Mutations in an antibody Fv against a Bacillales core-binding domain protein

The target is a core-binding (CB) domain-containing protein from Bacillales.

Target sequence: MLLKFAFKDFLDDRKFKNTTQKNIRNYQTLLGEFVNYCNDHEIVTVEDITQSRVRDYLIFCQDKGNQAGTINTKLLRIRAFLNYIVECEVIKSNPAQKVKFQKTDIKIVECSDEQIRITRAE

Starting Fv, with VH and VL each numbered sequentially: VH: QVQLVQSGGEVKKPGASVKVSCKASGYTLTYGTLSWVRQAPGQGLEWMGWIRINKGATNYEQKFQGRVTMTTDTSTGTAYMELRSLTSDDTAVYYCARADESLSFFGLGEVLAVWGQGTTVTVSS VL: DIQLTQSPDSLAVSLGERATINCKSSQSVYESFFETYYLAWYQQKPGQPPKLLIYWADSLASGVPDRFSGSGSGTDFTLTISSLQAEDVAVYYCQQSRGGSLTFGGGTKVDIK

Predicted starting complex, target first:
């Protein structure tokens, strides 16, 4: 399945689920960069997306200065897209599922009151 | 915060050529689209063309076709714009500008999100 | 080749008042596959490079104050500054990228009255 059409189909699915125009624009920007990167690197079908190619994209994002929080958000959006493609039975498994999140700093002040709750949940 | 850093200003005589460099601060440009835009004193913005960094494909504005050459050196991450057969009408500030890869779609809809500081080229006899 | 015509060439607006700038394209800048207008707005202050304000006709770029807004469809587009500030004195340019080549409007100079 061509990546351009798979991406459009995903955006249409989000639109059908009553997503606002602002949220559609957010999906376009967050995933659009990844889709353009793939196209420019001869990854033109969803079947050609591998774990190593997803990781290579995220390394490219890191090398151009994206922070870990931004990289993790991009990975979440890529996983959501590829989960949709799995649900459509175009691919058997999500190649981004095993790509690990980067460590982020958890602010000590942010966790001071909430740390007790988080620790209990473990 | 990525910045584009351009080479310094130049004074040229009519008939000469100028070659302006553009490099990203803090990382090597490996892919994307870089546009060159010029602005004559007191005038508007004039798009000269773009280069796709990874493949070297170019698209020049018709006015500059035959006089301009845009290149990249992928080993240094430096882009170049060369303008030949200069006249006084080529006196301008020359900008490099990078397209935002999240806002274009398959080579269309390019939006220039990151700009160099500009390079002043003065052509006088 | 898609040409952009800006109007007015210049305007003077009192502090805190609305400034309105128009841009008209010779052809549609609409992309039907992604349902998006490929029209952007830039601000340029003296001695500085242009700064992106608006993309896709109406989407505000990161870090741009919300007194800036874009609107329009088809071939007719508008940049609005709802309450002009002293720091908004600049030249404003529209830009299209629908045709694979980029073109800019002629610019609109905004001054305080």
């Amino acid at each position: 399945m061509l990546l351009k059409f798979a991406f459009k189909d995903f955006l249409d699915d989000r639109k059908f689920k009553n997503t606002t125009q602002k949220n559609i624009r957010n999906y376009q920007t967050l995933l659009g960069e990844f889709v353009n990167y793939c196209n420019d690197h001869e990854i033109v079908t969803v079947e050609d997306i591998t774990q190593s190619r997803v990781r290579d994209y995220l390394i490219f994002c890191q090398d151009k200065g994206n922070q870990a929080g931004t990289i993790n958000t991009k990975l979440l959006r890529i996983r959501a897209f590829l989960n949709y493609i799995v649900e459509c039975e175009v691919i058997k498994s999500n190649p981004a599922q095993k790509v690990k999140f980067q460590k982020t700093d958890i602010k000590i002040v942010e966790c001071s009151d909430e740390q007790i709750r988080i620790t209990r949940a473990e | 915060q990525v910045q584009l850093v351009q080479s310094g200003g130049e004074v040229k005589k009519p008939g000469a050529s100028v070659k302006v460099s553009c490099k990203a601060s803090g990382y090597t440009l490996t892919y994307g689209t870089l546009s060159w835009v010029r602005q004559a004193p007191g005038q508007g913005l004039e798009w000269m063309g773009w280069i796709r960094i990874n493949k070297g494909a170019t698209n020049y504005e018709q006015k500059f076709q035959g006089r301009v050459t845009m290149t990249t050196d992928t080993s240094t991450g430096t882009a170049y714009m060369e303008l030949r057969s200069l006249t006084s009408d080529d006196t301008a500030v020359y900008y490099c500008a990078r397209a935002d890869e999240s806002l274009s779609f398959f080579g269309l809809g390019e939006v220039l999100a990151v700009w160099g500081q500009g390079t002043t080229v003065t052509v006088s006899s | 080749d898609i040409q952009l015509t800006q109007s007015p060439d210049s305007l003077a607006v009192s502090l805190g008042e609305r400034a309105t700038i128009n841009c008209k394209s010779s052809q549609s800048v609409y992309e039907s596959f992604f349902e998006t207008y490929y029209l952007a707005w830039y601000q340029q202050k003296p001695g500085q490079p242009p700064k992106l304000l608006i993309y896709w006709a109406d989407s505000l770029a990161s870090g741009v104050p919300d007194r800036f807004s874009g609107s329009g469809s088809g071939t007719d587009f508008t940049l609005t500054i709802s309450s002009l500030q002293a720091e908004d004195v600049a030249v404003y340019y529209c830009q299209q990228s629908r045709g694979g080549s980029l073109t800019f409007g002629g610019g609109t100079k905004v001054d305080i009255k």

All structures and effects on binding described here come from prediction, and none from laboratory measurement.

The first mutant carries VL W56E in CDR-L2, where the tryptophan lies against target R25, Q28 and T29. With this mutation, the binder is predicted to hold the target far less firmly than the starting design, which remains the template. The mutant has no reliably modelled binding position. Glutamate could in principle pair with R25, but the broad indole ring probably supplies packing that a small charged group cannot replace.

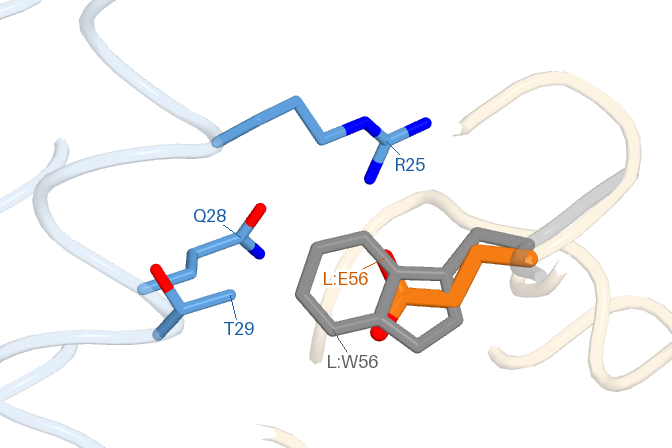
VL W56E is overlaid on the template's pose near target R25, Q28 and T29, with the old side chain gray, the new one orange and target residues blue. Throughout, dashed lines are the polar contacts of just the one model drawn; some don't hold up in repeat predictions, and the text doesn't count them.

The next mutant combines VH T30S in CDR-H1 with VH K55R in CDR-H2. T30 only grazes target F60, while K55 forms a salt bridge with target E42. Predicted binding is about level with the template, and neither mutation is kept. S30 has no steady contact, R55 preserves the bridge and rests against target D40, and VL F34 picks up target Q28. The pair appears conservative enough to leave the important interactions intact.

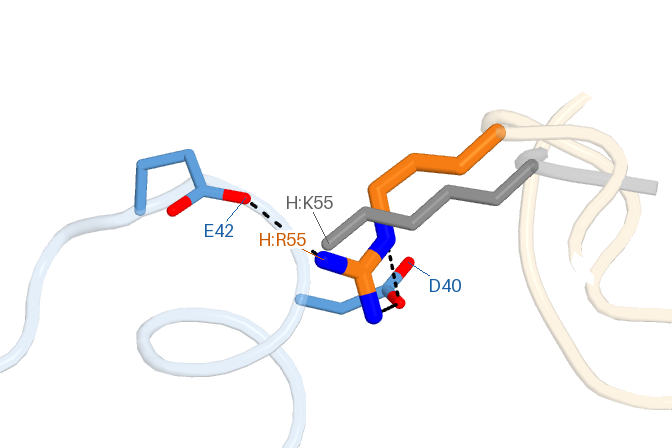
VH K55R is shown with target D40 and E42.

VL T36I alters a CDR-L1 residue that brushes target Q28. If adopted, it is expected to leave the target held about as tightly, so the template stands. Isoleucine makes the same marginal contact, and VH F105 gains one with target G32. Position 36 seems too peripheral for added hydrophobicity to matter.

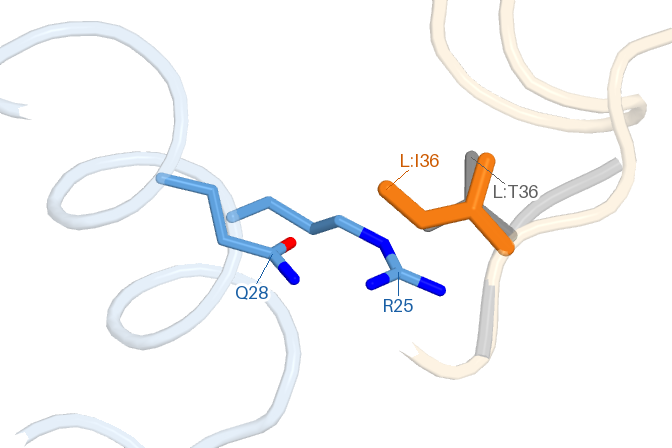
VL T36I is shown with target R25 and Q28.

VH Y31H replaces a CDR-H1 tyrosine that sits against target Y37, D40, H41 and F60. With histidine, the binder is predicted to grip about as firmly, and the template is unchanged. H31 loses D40 but retains Y37, H41 and F60, suggesting that a smaller ring serves this largely aromatic patch adequately.

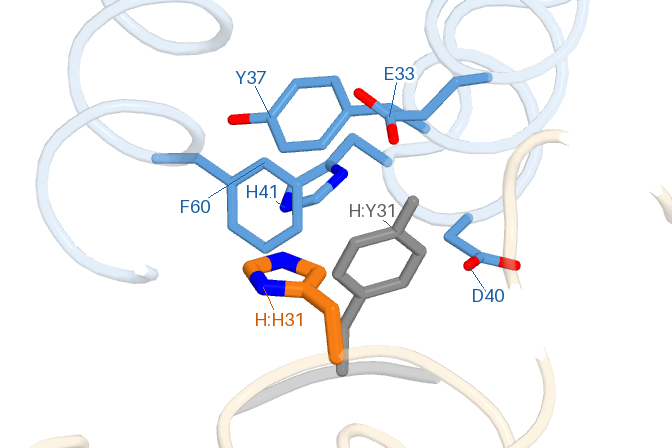
VH Y31H is shown with target E33, Y37, D40, H41 and F60.

VH E101H and VL W56T are introduced together. E101, in CDR-H3, hydrogen-bonds through its backbone to target N36 and lies near the like charge of target D40, while W56 covers target R25, Q28 and T29. The prediction is a large regression from the template, and both mutations are dropped. No dependable pose emerges. Loss of the tryptophan could suffice, as it does in VL W56E, so the effect of removing the VH E101 charge remains unknown.

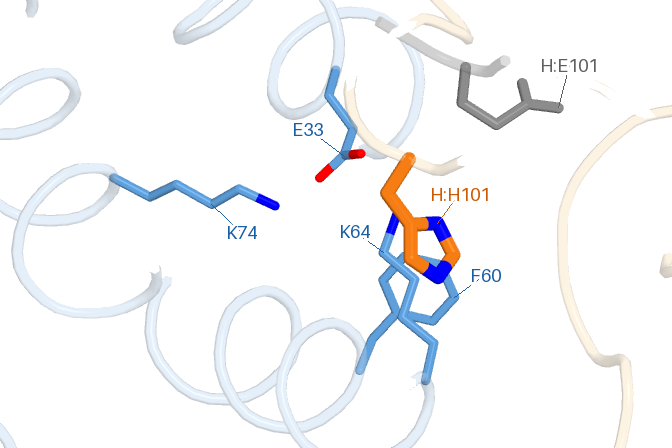
VH E101H is overlaid on the template's pose near target E33, F60, K64 and K74.

VH S104I changes a CDR-H3 serine whose backbone hydrogen-bonds to target N36. Adopting it is predicted to weaken the hold on the target, and serine stays. The backbone bond survives and VH F105 gains contact with target G32, so the contacts do not explain the loss. A branched, nonpolar side chain may fit poorly beside the polar N36.

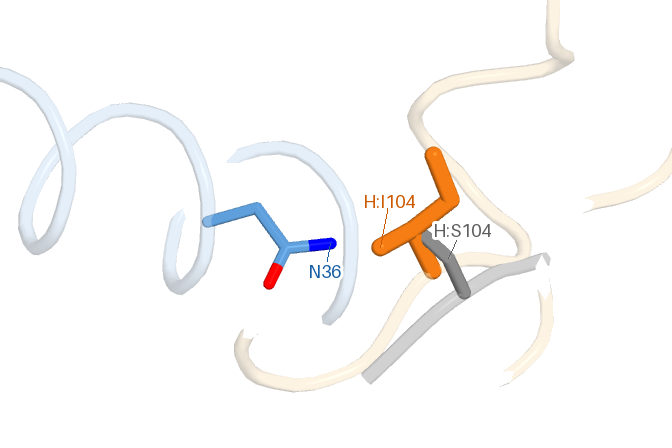
VH S104I is shown with target N36.

The next mutant pairs VH F105H in CDR-H3 with VL S101T in CDR-L3. F105 rests on target F7, whereas S101 has no consistent contact with the target. With both mutations, the binder is predicted to hold the target more firmly, and this mutant becomes the template. H105 leaves F7 and only skims target Q28 and N36, and T101 still makes no steady contact. VH S104 gains a further hydrogen bond to N36, while VL F33 loses its backbone bond to target K8. A better-seated CDR-H3 could account for the gain, but neither mutation can be credited alone.

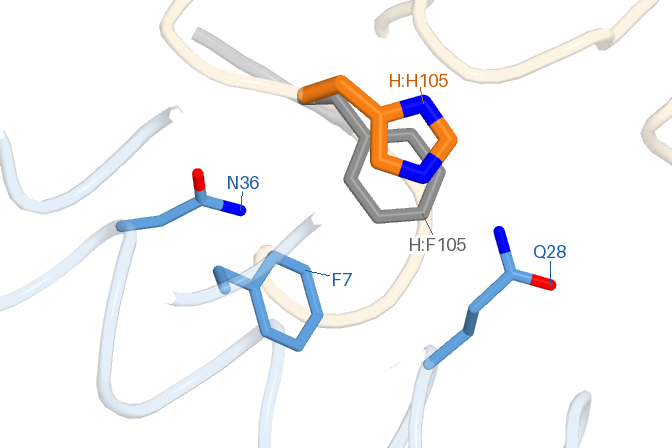
VH F105H is shown with target F7, Q28 and N36.

VH F106L affects a CDR-H3 phenylalanine that fits against target L3, K4, V35 and N39 and hydrogen-bonds through its backbone to N36. In the prediction it falls behind the new template and is discarded. Leucine keeps these interactions except for the contact with L3. It probably fills the site less completely than the aromatic ring.

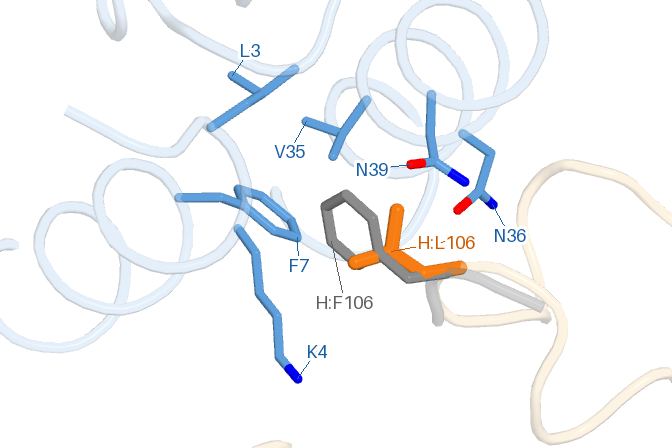
VH F106L is shown with target L3, K4, F7, V35, N36 and N39.

VH F106W places a larger ring at the same site among target L3, K4, V35 and N39. If it is adopted, the target is expected to be held more weakly, so phenylalanine remains. Tryptophan preserves the existing contacts, reaches target F7 and adds a hydrogen bond to N39. These additions do not explain the decline, although the extra bulk may strain the fit.

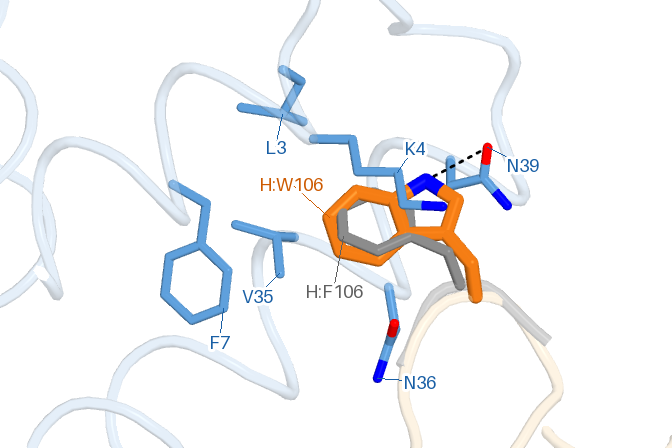
VH F106W is shown with target L3, K4, F7, V35, N36 and N39.

VH F106V is combined with VL E35D. The former replaces the ring lying on target L3, K4, V35 and N39, and the latter shortens a CDR-L1 glutamate that forms salt bridges with target K8 and K15. With this pair, the modelled hold is far weaker, and the template is retained. V106 keeps only the backbone bond to N36, and D35 scarcely reaches K15. VH L103 gains contact with target T29, and VH E101 is no longer close to D40. Both new side chains appear too short for their partners, though their shares of the loss cannot be separated.

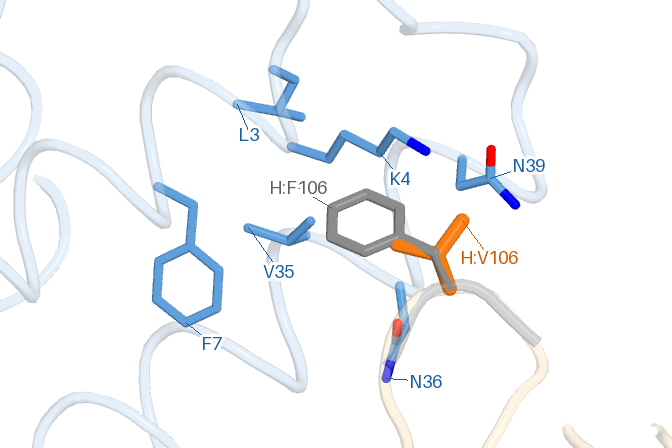
VH F106V is shown with target L3, K4, F7, V35, N36 and N39.

VL F34W enlarges a CDR-L1 residue that, in the current template, contacts target K4 and F7. The prediction shows an improvement, and the mutation is carried forward into a new template. W34 keeps both contacts and extends to target K8 and L11, although VL E35 loses its salt bridge with K8. The indole probably covers more of the nonpolar surface formed by F7, L11 and the lysine stems, enough to outweigh that loss.

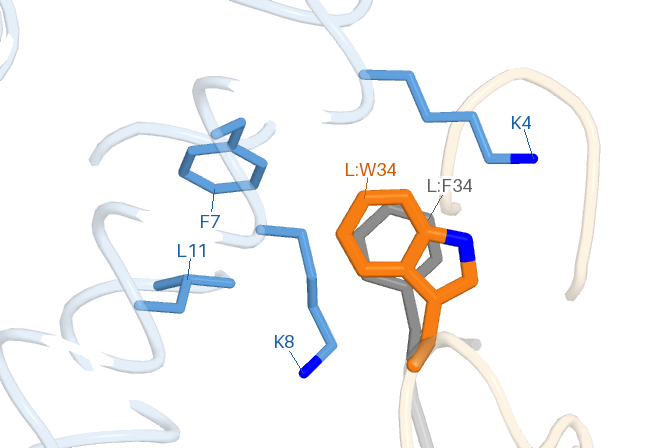
VL F34W is shown with target K4, F7, K8 and L11.

VH H105R replaces the histidine in light contact with target Q28 and N36. Its adoption is predicted to loosen binding, and histidine is kept. Arginine lies against target F7 and hydrogen-bonds to the Q28 backbone, but VH F106 loses contact with L3. The long side chain may unsettle its neighbour at a greater cost than its own contacts repay.

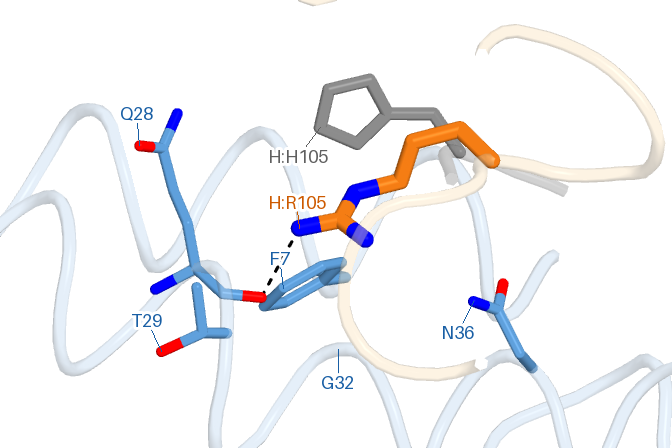
VH H105R is shown with target F7, Q28, T29, G32 and N36.

VH F106N puts a small amide in place of the ring contacting target L3, K4, V35 and N39. With asparagine, the binder is predicted to hold the target much less firmly, and the template stays. N106 has only glancing contact with K4, N36 and N39. VH Y31 gains a hydrogen bond to the N36 backbone and VL E35 recovers its bridge to K8, but these apparently cannot make up for the lost hydrophobic packing.

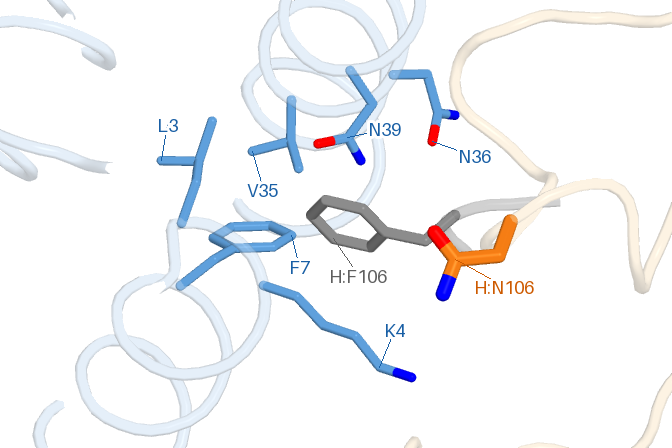
VH F106N is shown with target L3, K4, F7, V35, N36 and N39.

VH F106R brings a long, positive side chain to that same patch of target L3, K4, V35 and N39. The computed result is far below the template, which is again retained. R106 keeps the backbone bond to N36 but packs only against N39, and VH S104 loses its additional bond to N36. VH Y31 and VL E35 make the same gains as in the asparagine mutant, and VH E101 no longer lies near D40. A charged group is probably ill suited to L3 and V35, particularly beside the positive K4.

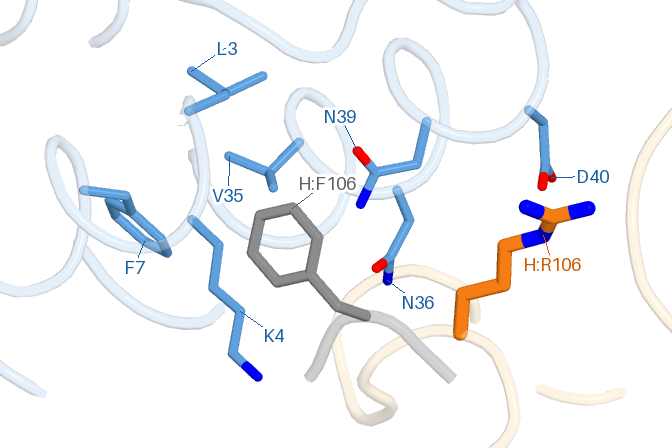
VH F106R is shown with target L3, K4, F7, V35, N36, N39 and D40.

VH K55W and VH S102N are tested together. K55 pairs with target E42, and S102, in CDR-H3, touches target T29. Should both be adopted, the target is expected to be held more weakly, so neither is kept. W55 gives up the salt bridge, instead resting on target D40 and hydrogen-bonding to its backbone. N102 retains T29 and adds packing and a hydrogen bond to the backbone at target E33. VH E101 trades its proximity to D40 for the equally negative E33 and gains a salt bridge with target K64. Loss of the E42 bridge is a plausible cause, but neither mutation is isolated.

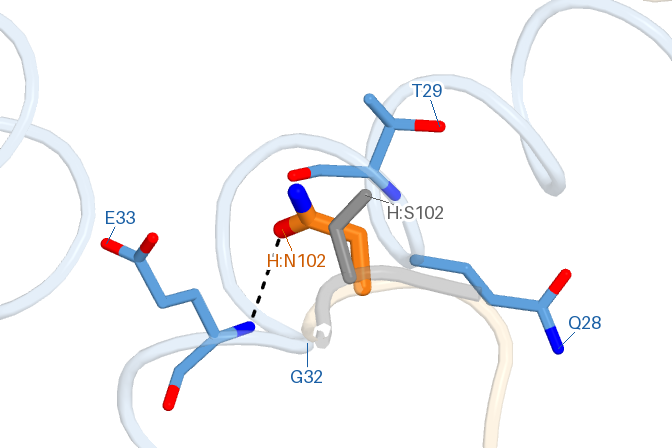
VH S102N is shown with target Q28, T29, G32 and E33.

VH Y31N removes the ring that contacts target Y37, D40, H41 and F60. With this mutation, predicted binding is about as firm as before, and the template keeps tyrosine. N31 loses Y37 but still meets D40, H41 and F60, and it hydrogen-bonds to D40. VH E101 again leaves D40, approaches E33 and pairs with K64. The polar gains may offset the lost packing, and an aromatic residue appears unnecessary here.

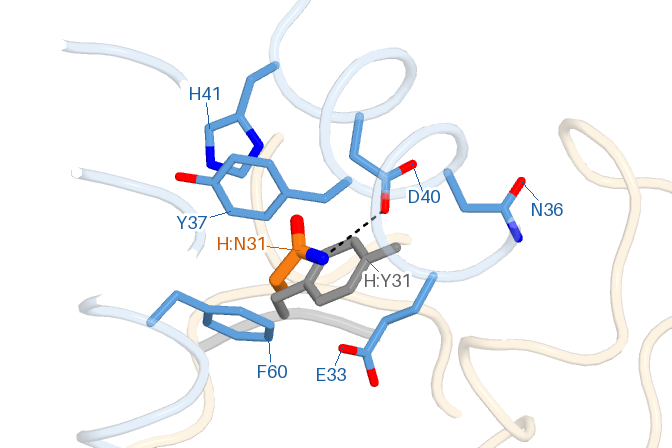
VH Y31N is shown with target E33, N36, Y37, D40, H41 and F60.

VH Y31D is paired with VL W34Y. Y31 sits against target Y37, D40, H41 and F60, while W34 spans target K4, F7, K8 and L11. The prediction is a large regression, and the template is unchanged. D31 retains only F60 and Y34 only F7, although VL E35 regains its bridge to K8. Repulsion between D31 and target D40 and reduced coverage by Y34 may both contribute, in unknown proportions.

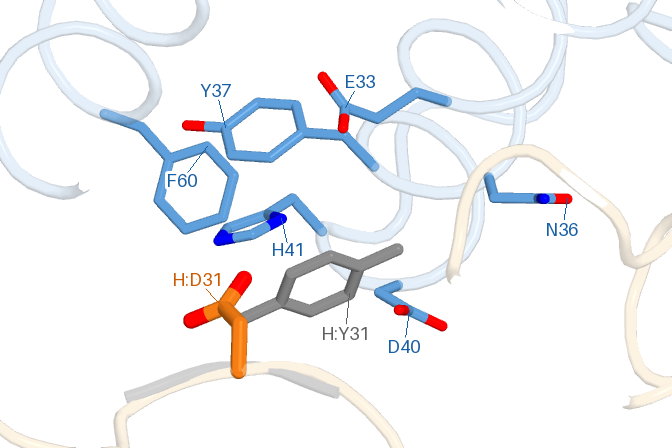
VH Y31D is shown with target E33, N36, Y37, D40, H41 and F60.

The best design overall carries VH F105H, VL S101T and VL F34W. It is predicted to bind far better than the starting Fv, with a confidently modelled interface.

Final Fv: VH: QVQLVQSGGEVKKPGASVKVSCKASGYTLTYGTLSWVRQAPGQGLEWMGWIRINKGATNYEQKFQGRVTMTTDTSTGTAYMELRSLTSDDTAVYYCARADESLSHFGLGEVLAVWGQGTTVTVSS VL: DIQLTQSPDSLAVSLGERATINCKSSQSVYESFWETYYLAWYQQKPGQPPKLLIYWADSLASGVPDRFSGSGSGTDFTLTISSLQAEDVAVYYCQQSRGGTLTFGGGTKVDIK

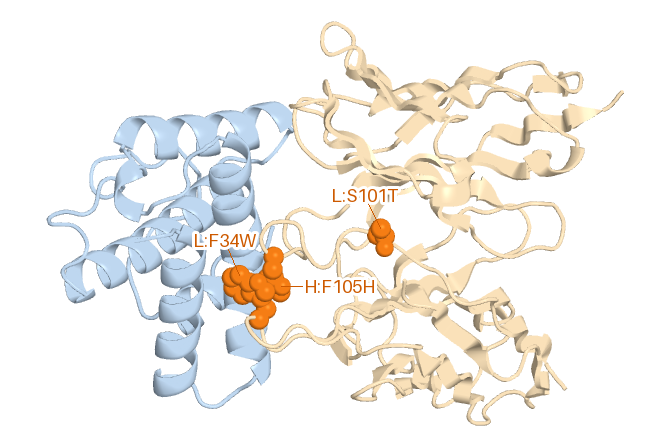
The whole final complex is shown with the target pale blue, the binder pale orange and the side chains that differ from the start as orange spheres.

For this mostly helical site, the predictions favor well-fitted aromatic residues at a few key positions. VH 106 prefers phenylalanine against target L3, K4, V35 and N39, with leucine and tryptophan worse and asparagine and arginine far worse. Tryptophan is favored at VL 34, across target K4, F7, K8 and L11, and at VL 56, against target R25, Q28 and T29. VL F33 adds packing on target K4, F5 and K8, though it is not varied.

Around these rings, the predictions favor a polar CDR-H3 setting for target N36, which hydrogen-bonds to the backbones of VH E101, S104 and F106. Serine is preferred to isoleucine at VH 104 and histidine to arginine at VH 105, with the advantage of H105 over phenylalanine seen only alongside VL T101. Paired mutants tentatively support a positive residue at VH 55 for target E42 and glutamate at VL 35 for target K15. VH 31 accepts tyrosine, histidine or asparagine, while aspartate there is suspect. The clearest changes to avoid are small or charged replacements for the key rings, and added contacts alone do not ensure stronger predicted binding.